# Side-chain changes in a minibinder against a septum formation inhibitor

This site on the septum formation inhibitor from Enterobacteriaceae poses a mixed chemical problem. It consists mostly of loops, where hydrophobic side chains lie among polar groups and exposed backbone. A binder has to cover the former without stripping the latter of hydrogen-bond partners.

Target sequence: MSNTPIELKGSSFTLSVVHLHDANPEVIRQALEDKIAQAPAFLRHAPVVVNIASIEEEVEWRAINEAIAATGLRIMGVSGCKIPRLKTEIDRAGIPLLTEGKEKASRPAPSEPTRRRQLLVRSQKRV

Starting minibinder, 82 residues: SRRELRRLMRHTRGFAEDALELIKRNLEEGELSRRNAEEMIRTFADANLEIISHFPFSRASKREYRRLVRRLEREIRKEAFQ

The predicted pose of the binder on its target:
């Protein structure tokens, strides 16, 4: 039985946003691994935007960055950062900080809307 | 198959358009520096170049796809900073 060479479902048609609701690096890593295990293999290396609007505690960005990178995902930018020291760490790491535009990352559950052209980084992926 | 490669290439072009729109909007809003925009473009390219390495396309097909990704990278950079 052969697999199709490519299954381009979900986020392969849109830029995915990963919303973090826990600052613990191992919790983040495990949760992402669980999500990736349920998705096509190409998602494992996809570029993503990471939204940290829900992170209210002081954490080391390096540890979070390493946890996400260990899953294979490539961080294209970070949105929603409200903690000045964390902003400085992200900027120093060379990772782009993005604005939310006119829509906040307050929508917790993604649904499968049609792909559309938007500049702002959405609080949910379009998948 | 050749059809599947063409489908992947079409989807990659669409993703490139989304990335460009995001980059342009954030540059226009003054929140994204040119240095960071270039980093986003590089990440787009690197991620897509990594993806194809995990699929069973022929060596020739993978080369064709990689050429597309590098062309898209150049086009995004050109359009974002014009």
């Amino acid at each position: 039985m052969s697999n199709t060479p490519i299954e381009l479902k979900g986020s392969s048609f849109t830029l995915s946003v990963v919303h973090l609701h826990d600052a613990n690096p191992e919790v983040i890593r495990q949760a992402l691994e669980d999500k990736i295990a349920q998705a096509p293999a190409f998602l494992r290396h996809a570029p993503v935007v990471v939204n940290i609007a829900s992170i209210e505690e002081e954490v080391e960005w390096r540890a979070i960055n390493e946890a996400i990178a260990a899953t294979g995902l490539r961080i294209m930018g970070v949105s929603g950062c409200k903690i000045p020291r964390l902003k400085t760490e992200i900027d120093r790491a060379g990772i782009p900080l993005l604005t939310e535009g006119k829509e906040k990352a307050s929508r917790p559950a993604p649904s499968e809307p049609t792909r559309r052209r938007q500049l702002l980084v959405r609080s949910q992926k379009r998948v | 198959s050749r059809r599947e490669l063409r489908r992947l290439m079409r989807h990659t072009r669409g993703f490139a358009e989304d990335a460009l729109e995001l980059i342009k909007r954030n540059l226009e809003e003054g929140e994204l520096s040119r240095r960071n925009a270039e980093e986003m473009i590089r990440t787009f390219a690197d991620a897509n170049l990594e993806i194809i390495s995990h699929f069973p396309f022929s060596r020739a097909s993978k080369r064709e796809y990689r050429r597309l990704v590098r062309r898209l990278e150049r086009e995004i950079r050109k359009e974002a900073f014009q």

All structures and effects on binding described here are computed, and none is measured. Each variant is compared with the baseline, meaning the best design up to that point, and every change is in the binder.

## Asn26Trp + Glu29Ser + Phe55Trp

Predicted affinity decreases, and the baseline stays. Asn26 in helix 1 lies against target Leu98 and hydrogen-bonds to the backbone and side chain of target Thr99. Glu29 only brushes that area, while loop residue Phe55 meets target Phe42. Tryptophan probably cannot reproduce the asparagine's bonds, but the variant has no reliable bound structure to confirm this.

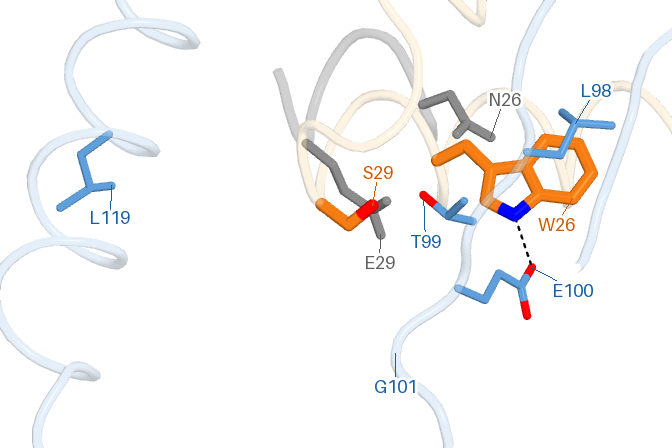
Asn26Trp and Glu29Ser near target Leu98, Thr99 and Gly101, with old side chains gray, new ones orange and target residues blue. Dashes in these pictures mark polar contacts in a single prediction; only those that persist from model to model count as bonds in the text.

## Met40Tyr + His54Gln

This pair lowers predicted affinity and is dropped. In the baseline's helix 2, Met40 sits among target Met76, Pro96 and Leu98, and His54 hydrogen-bonds to target His45. The variant's placement is uncertain, though a rigid, hydroxyl-bearing ring may suit that hydrophobic patch less well than flexible methionine.

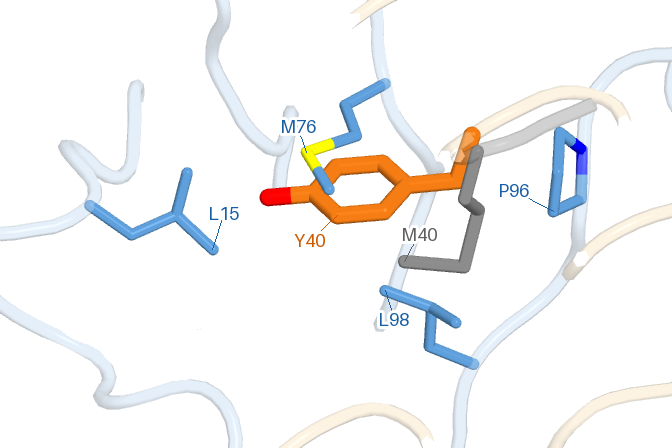
Met40Tyr laid onto the baseline pose, near target Met76, Pro96 and Leu98.

## Ala47Leu + Phe57Tyr

Predicted affinity falls, so neither change is kept. Ala47 in helix 2 rests against target Pro47 and Arg74, whereas loop residue Phe57 has no lasting contact. Leucine may crowd a close approach between the proteins, although the new contacts cannot be modelled reliably.

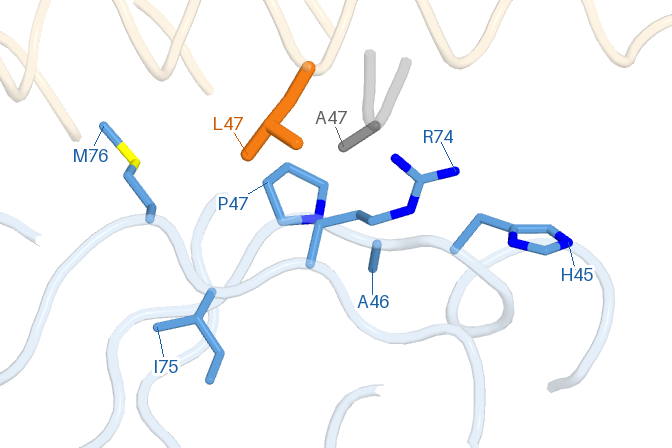
Ala47Leu beside target Pro47 and Arg74.

## Arg25Leu + Phe55Gln

Predicted affinity is essentially unchanged, and the baseline stands. Position 25 in helix 1 makes no stable contact with either side chain. Gln55 trades packing against target Phe42 for contact with target Ala41 and a hydrogen bond to its backbone. The binder shifts, bringing its Ile51 against target Ala46. These gains and losses may cancel.

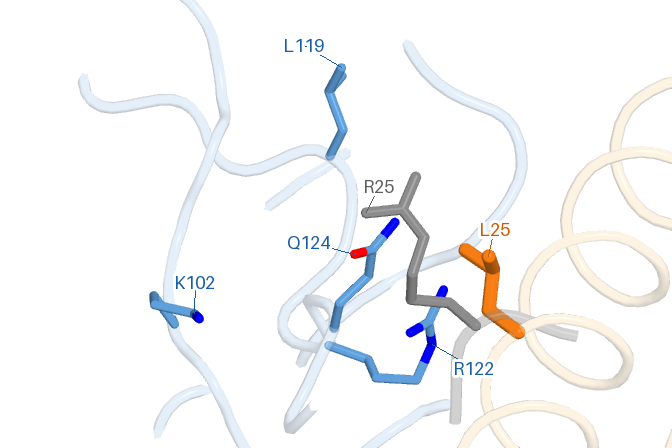
Arg25Leu with target Lys102, Leu119 and Arg122.

## Ile23Phe + Asp46Gln + Phe57Ile

Together these decrease predicted affinity and are discarded. Ile23 in helix 1 and Phe57 in the loop have no persistent target partner, and Asp46 in helix 2 only grazes target Arg74. No dependable pose emerges, and the contacts do not explain the loss.

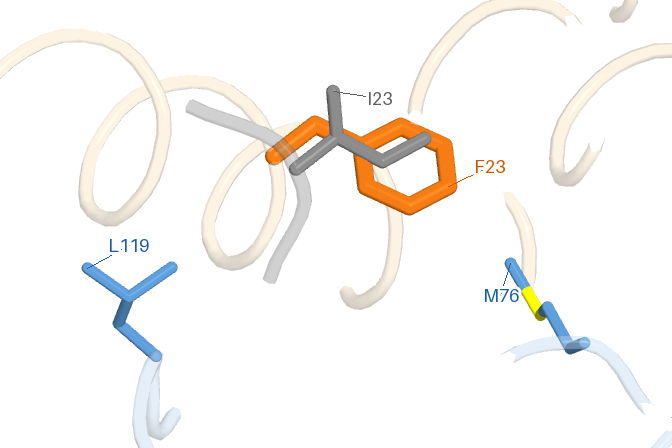
Ile23Phe laid onto the baseline pose, with target Met76 and Leu119.

## Gly14Asp + Met40Tyr

The variant loses predicted affinity and is set aside. Gly14 in helix 1 has no regular contact, while tyrosine again replaces the methionine facing target Met76, Pro96 and Leu98. The repeat casts suspicion on Tyr40, but the binding geometry is unresolved and the added charge could also matter.

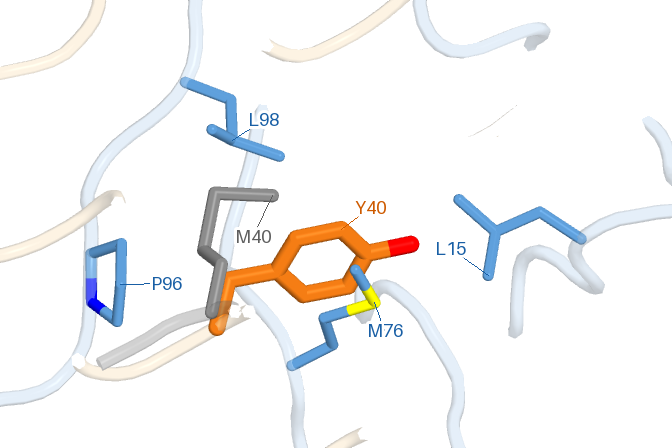
Met40Tyr superimposed on the baseline pose, among target Leu15, Met76, Pro96 and Leu98.

## Glu21Leu + Glu31Arg + Glu50Ser

Replacing these glutamates reduces predicted affinity, so the originals stay. Glu21 in helix 1 touches target Leu119, Glu31 in a loop touches target Thr99, and Glu50 in helix 2 touches target His45. Without a trustworthy pose, lost packing cannot be separated from the considerable shift toward positive charge.

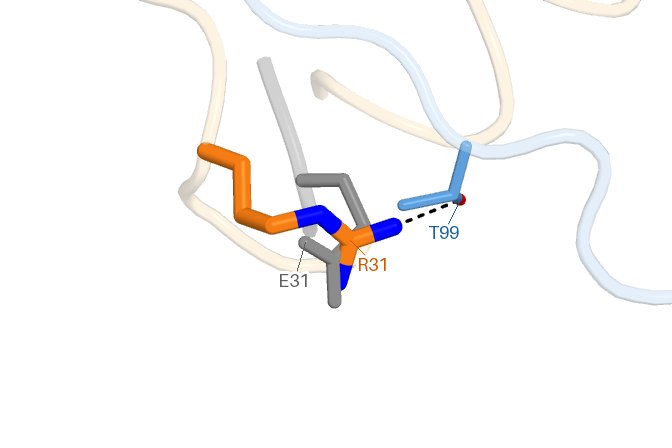
Glu31Arg beside target Thr99.

## Arg7Phe + Met40Phe

Predicted affinity decreases, leaving the baseline in place. Arg7 in helix 1 has no sustained contact, and the variant cannot be placed with confidence. Phenylalanine lacks tyrosine's hydroxyl, so if position 40 is responsible, the ring itself may fit poorly among target Met76, Pro96 and Leu98.

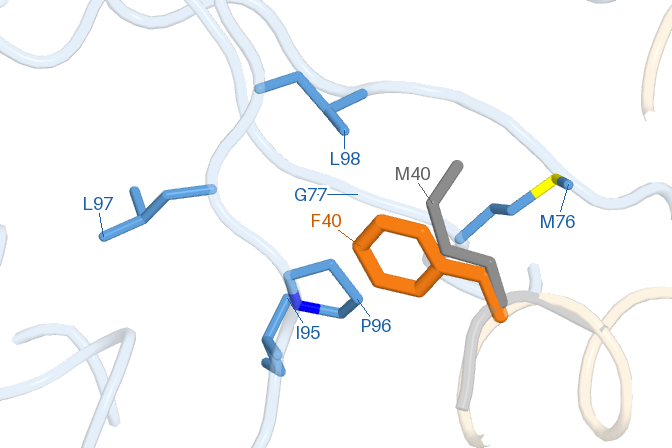
Met40Phe laid onto the baseline pose, near target Met76, Pro96 and Leu98.

## Glu17Tyr + Leu22Ile + Met40Phe

This combination also lowers predicted affinity and is dropped. In the baseline's helix 1, Glu17 skims target Arg117, while Leu22 shares target Leu98 with binder Met40. Changing both hydrophobic shapes may disturb that cluster, though the resulting arrangement is uncertain.

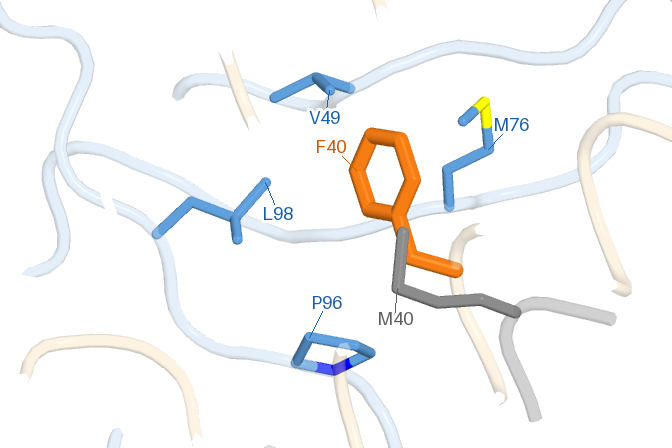
Met40Phe with target Val49, Met76, Pro96 and Leu98.

## Arg25Gln + Asn26Ala

Predicted affinity goes down, and the baseline holds. Arg25 has no stable contact to lose, but alanine removes the Asn26 amide that bonds to target Thr99. The pose is again unreliable. Losses with both a large and a small replacement suggest that the amide matters, although neither is tested alone.

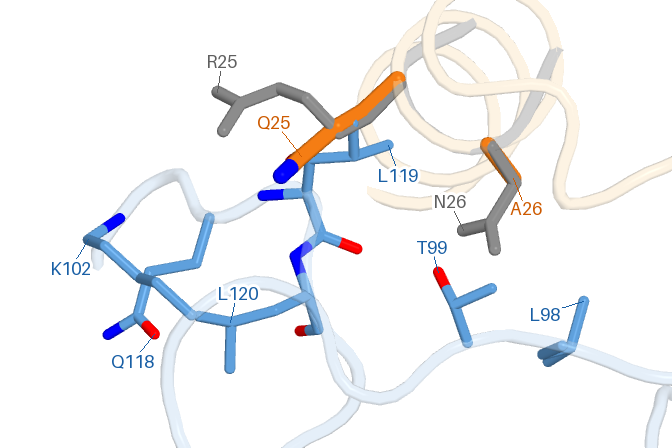
Asn26Ala and Arg25Gln laid onto the baseline pose, near target Leu98, Thr99 and Lys102.

## Glu39Lys + Phe55Leu

Predicted affinity increases greatly, and this variant becomes the baseline. In helix 2, Glu39 lies against target Pro96, whereas Lys39 hydrogen-bonds to the backbone of target Gly94. Lysine can donate to a carbonyl, which charged glutamate cannot. Leu55 keeps the contact with target Phe42 and adds target Ala41.

As the binder repositions, its His11 gains contact with target Ser12, its Phe15 leaves target Thr14, and its His54 loses the hydrogen bond to target His45. Either change, or both, could account for the gain.

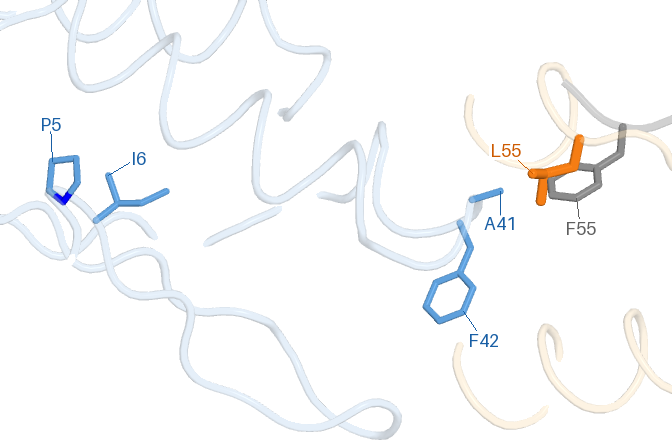
Phe55Leu beside target Ala41 and Phe42.

## Glu17Gln + Glu75Asp

These leave predicted affinity about level and are not carried forward. In the new baseline, Glu17 contacts target Arg117 and Leu120 and bonds to the Arg117 backbone. Gln17 gives this up, and Asp75 in helix 3 loses a marginal contact with target Val121.

The pose adjusts, and other contacts are exchanged: binder His54 regains its bond to target His45, for example, while binder His11 loses one to target Ser12. The Glu17 contacts appear dispensable or readily compensated.

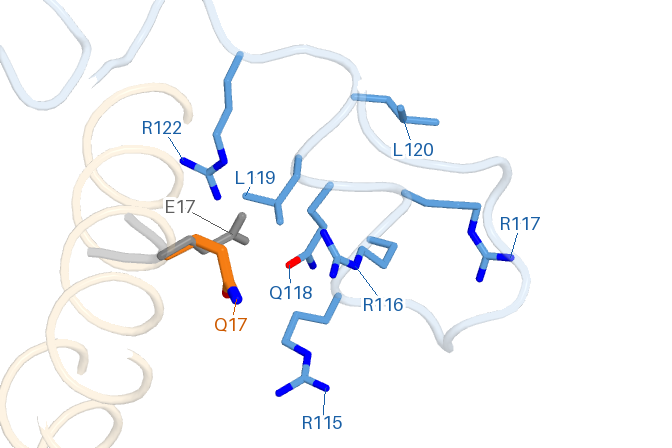
Glu17Gln near target Arg117 and Leu120.

## Asp18Leu + Glu31Asn + Phe44Val

A decrease in predicted affinity rules this variant out. Asp18 in helix 1 contacts target Thr14 and Leu15 and hydrogen-bonds to the Leu15 backbone, whereas leucine retains only Thr14. Elsewhere, binder Asn31 bonds to target Thr99, Val44 in helix 2 engages target Met76, and binder Leu32 reaches target Leu98. The lost backbone bond plausibly outweighs these additions, although shrinking Phe44 could also weaken the binder's core.

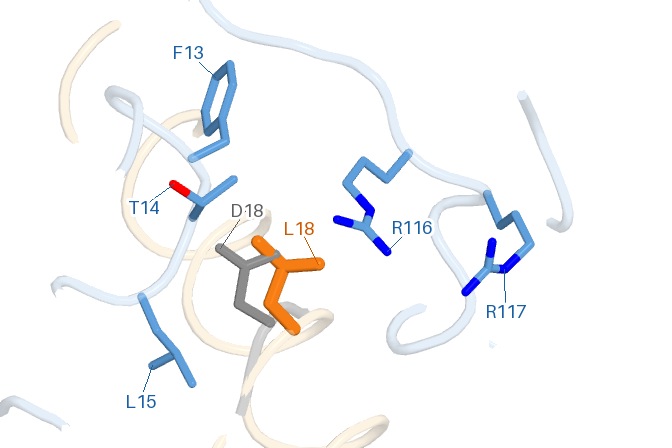
Asp18Leu beside target Thr14 and Leu15.

## His11Tyr + Phe15Gln + Glu17Lys

Predicted affinity rises, and these helix 1 changes enter the baseline. Tyr11 stays against target Phe13 and Phe42 but loses histidine's backbone bond and contact with target Ser12. Gln15 keeps target Pro47 while releasing target Leu15 and Met76, and Lys17 has no steady partner.

The changed residues thus lose contacts, which does not explain the gain. The binder does shift, and a new hydrogen bond from its Asp18 to target Thr14 may contribute.

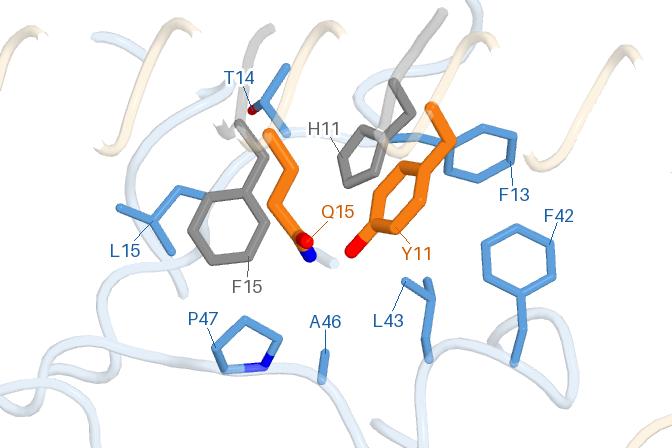
His11Tyr and Phe15Gln with target Phe13, Leu15, Phe42 and Pro47.

## Tyr11His + Ile51Gln

This pair increases predicted affinity and is adopted. His11 recovers the bond to the target Ser12 backbone and keeps target Phe42, while binder Arg10 takes up contact with target Phe13. In helix 2, Ile51 rests against target Phe42 and His45, which Gln51 only brushes.

Binder Asp18 loses its bond to target Thr14, and binder Glu50 loses a salt bridge to target Arg74. The restored backbone bond may help, but its effect cannot be separated from that of Gln51.

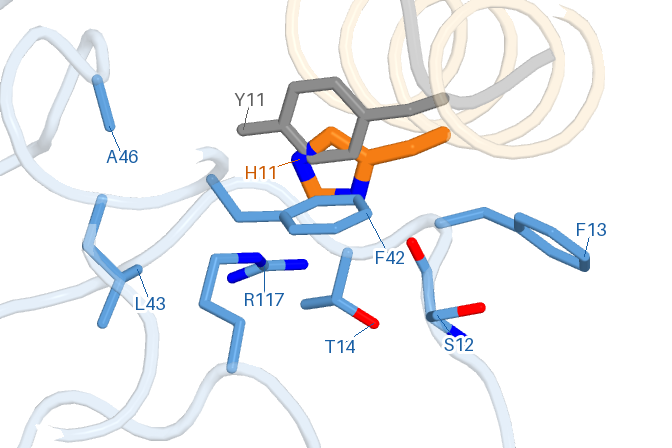
Tyr11His near target Ser12, Phe13 and Phe42.

## Leu8Phe + His11Phe

Predicted affinity hardly moves, so the baseline is retained. Position 8 in helix 1 meets target Phe42 with either side chain. Phe11 contacts target Phe13, Thr14 and Phe42 but cannot form histidine's bond to target Ser12. Broader packing may roughly offset the lost bond.

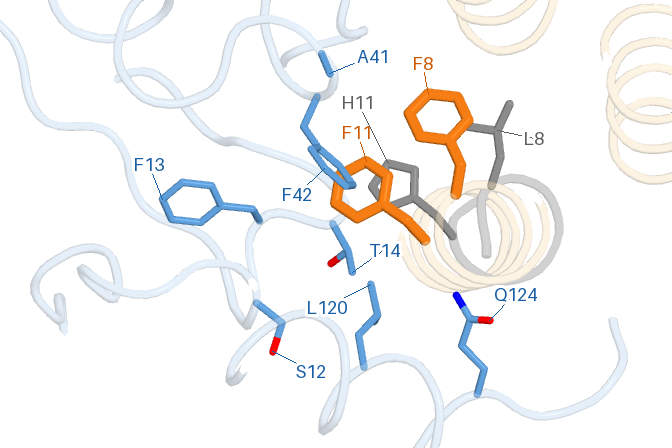
His11Phe and Leu8Phe with target Ser12, Phe13, Thr14 and Phe42.

## Lys39Gln + Thr43Met

With these helix 2 changes predicted affinity declines, and neither is kept. Gln39 preserves the bond to the target Gly94 backbone and adds target Pro96. Met43 touches target Arg74 and Met76, as threonine does. The contacts offer no clear cause, though lost charge or extra bulk might contribute.

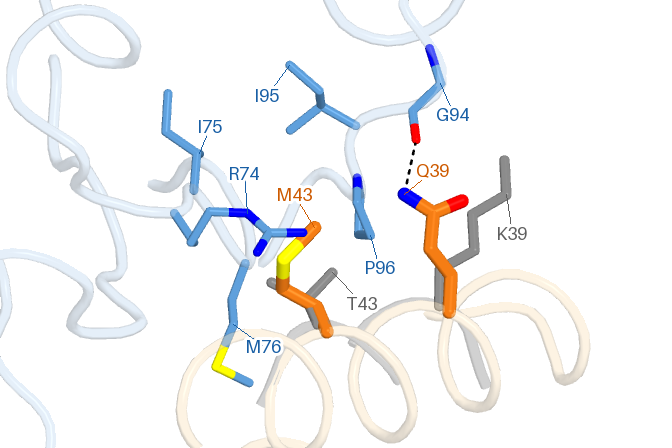
Thr43Met and Lys39Gln near target Arg74, Met76, Gly94 and Pro96.

## Phe15Gln + Glu17Lys + Glu39Lys + Ile51Gln + Phe55Leu

The best design overall carries these changes, with position 11 back at histidine. Its predicted affinity is far higher than that of the start, and its interface is modelled with confidence.

Final sequence: SRRELRRLMRHTRGQAKDALELIKRNLEEGELSRRNAEKMIRTFADANLEQISHLPFSRASKREYRRLVRRLEREIRKEAFQ

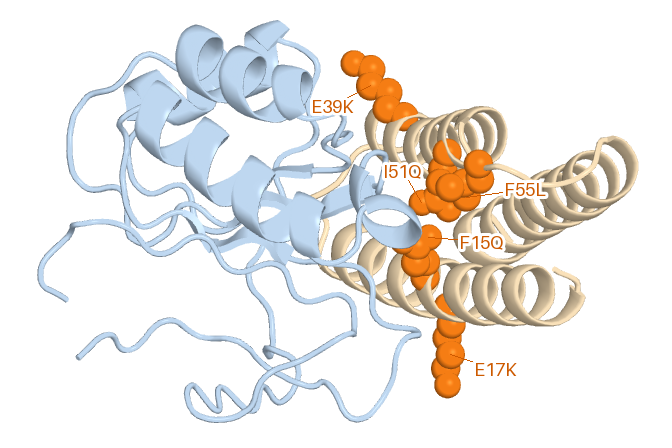
The final complex, with the target pale blue, the binder pale orange and side chains that differ from the start as orange spheres.

## What this target wants from a binder

The predictions favor aliphatic packing surrounded by hydrogen bonds to the target's loop backbone. Since every variant combines changes, preferences at single positions remain inferences.

For packing, binder Leu22 and Met40 together cover the patch formed by target Met76, Pro96 and Leu98. Small side chains, Thr43 and Ala47, suit the approach to target Arg74, while binder Leu8 and Leu55 meet target Phe42 and Ala41, respectively.

For backbone recognition, the favored groups are an acceptor at binder Asp18 for target Leu15, an amide at Asn26 for target Thr99, and a long, charged donor at Lys39 for target Gly94. Binder His11 bonds to target Ser12, although other aromatic rings appear tolerated there. Positions 15 and 51 accept glutamine, and position 17 needs no direct contact.

The predictions argue against aromatic rings at binder position 40, extra bulk at 43 or 47, and nonpolar replacements for Asp18 or Asn26.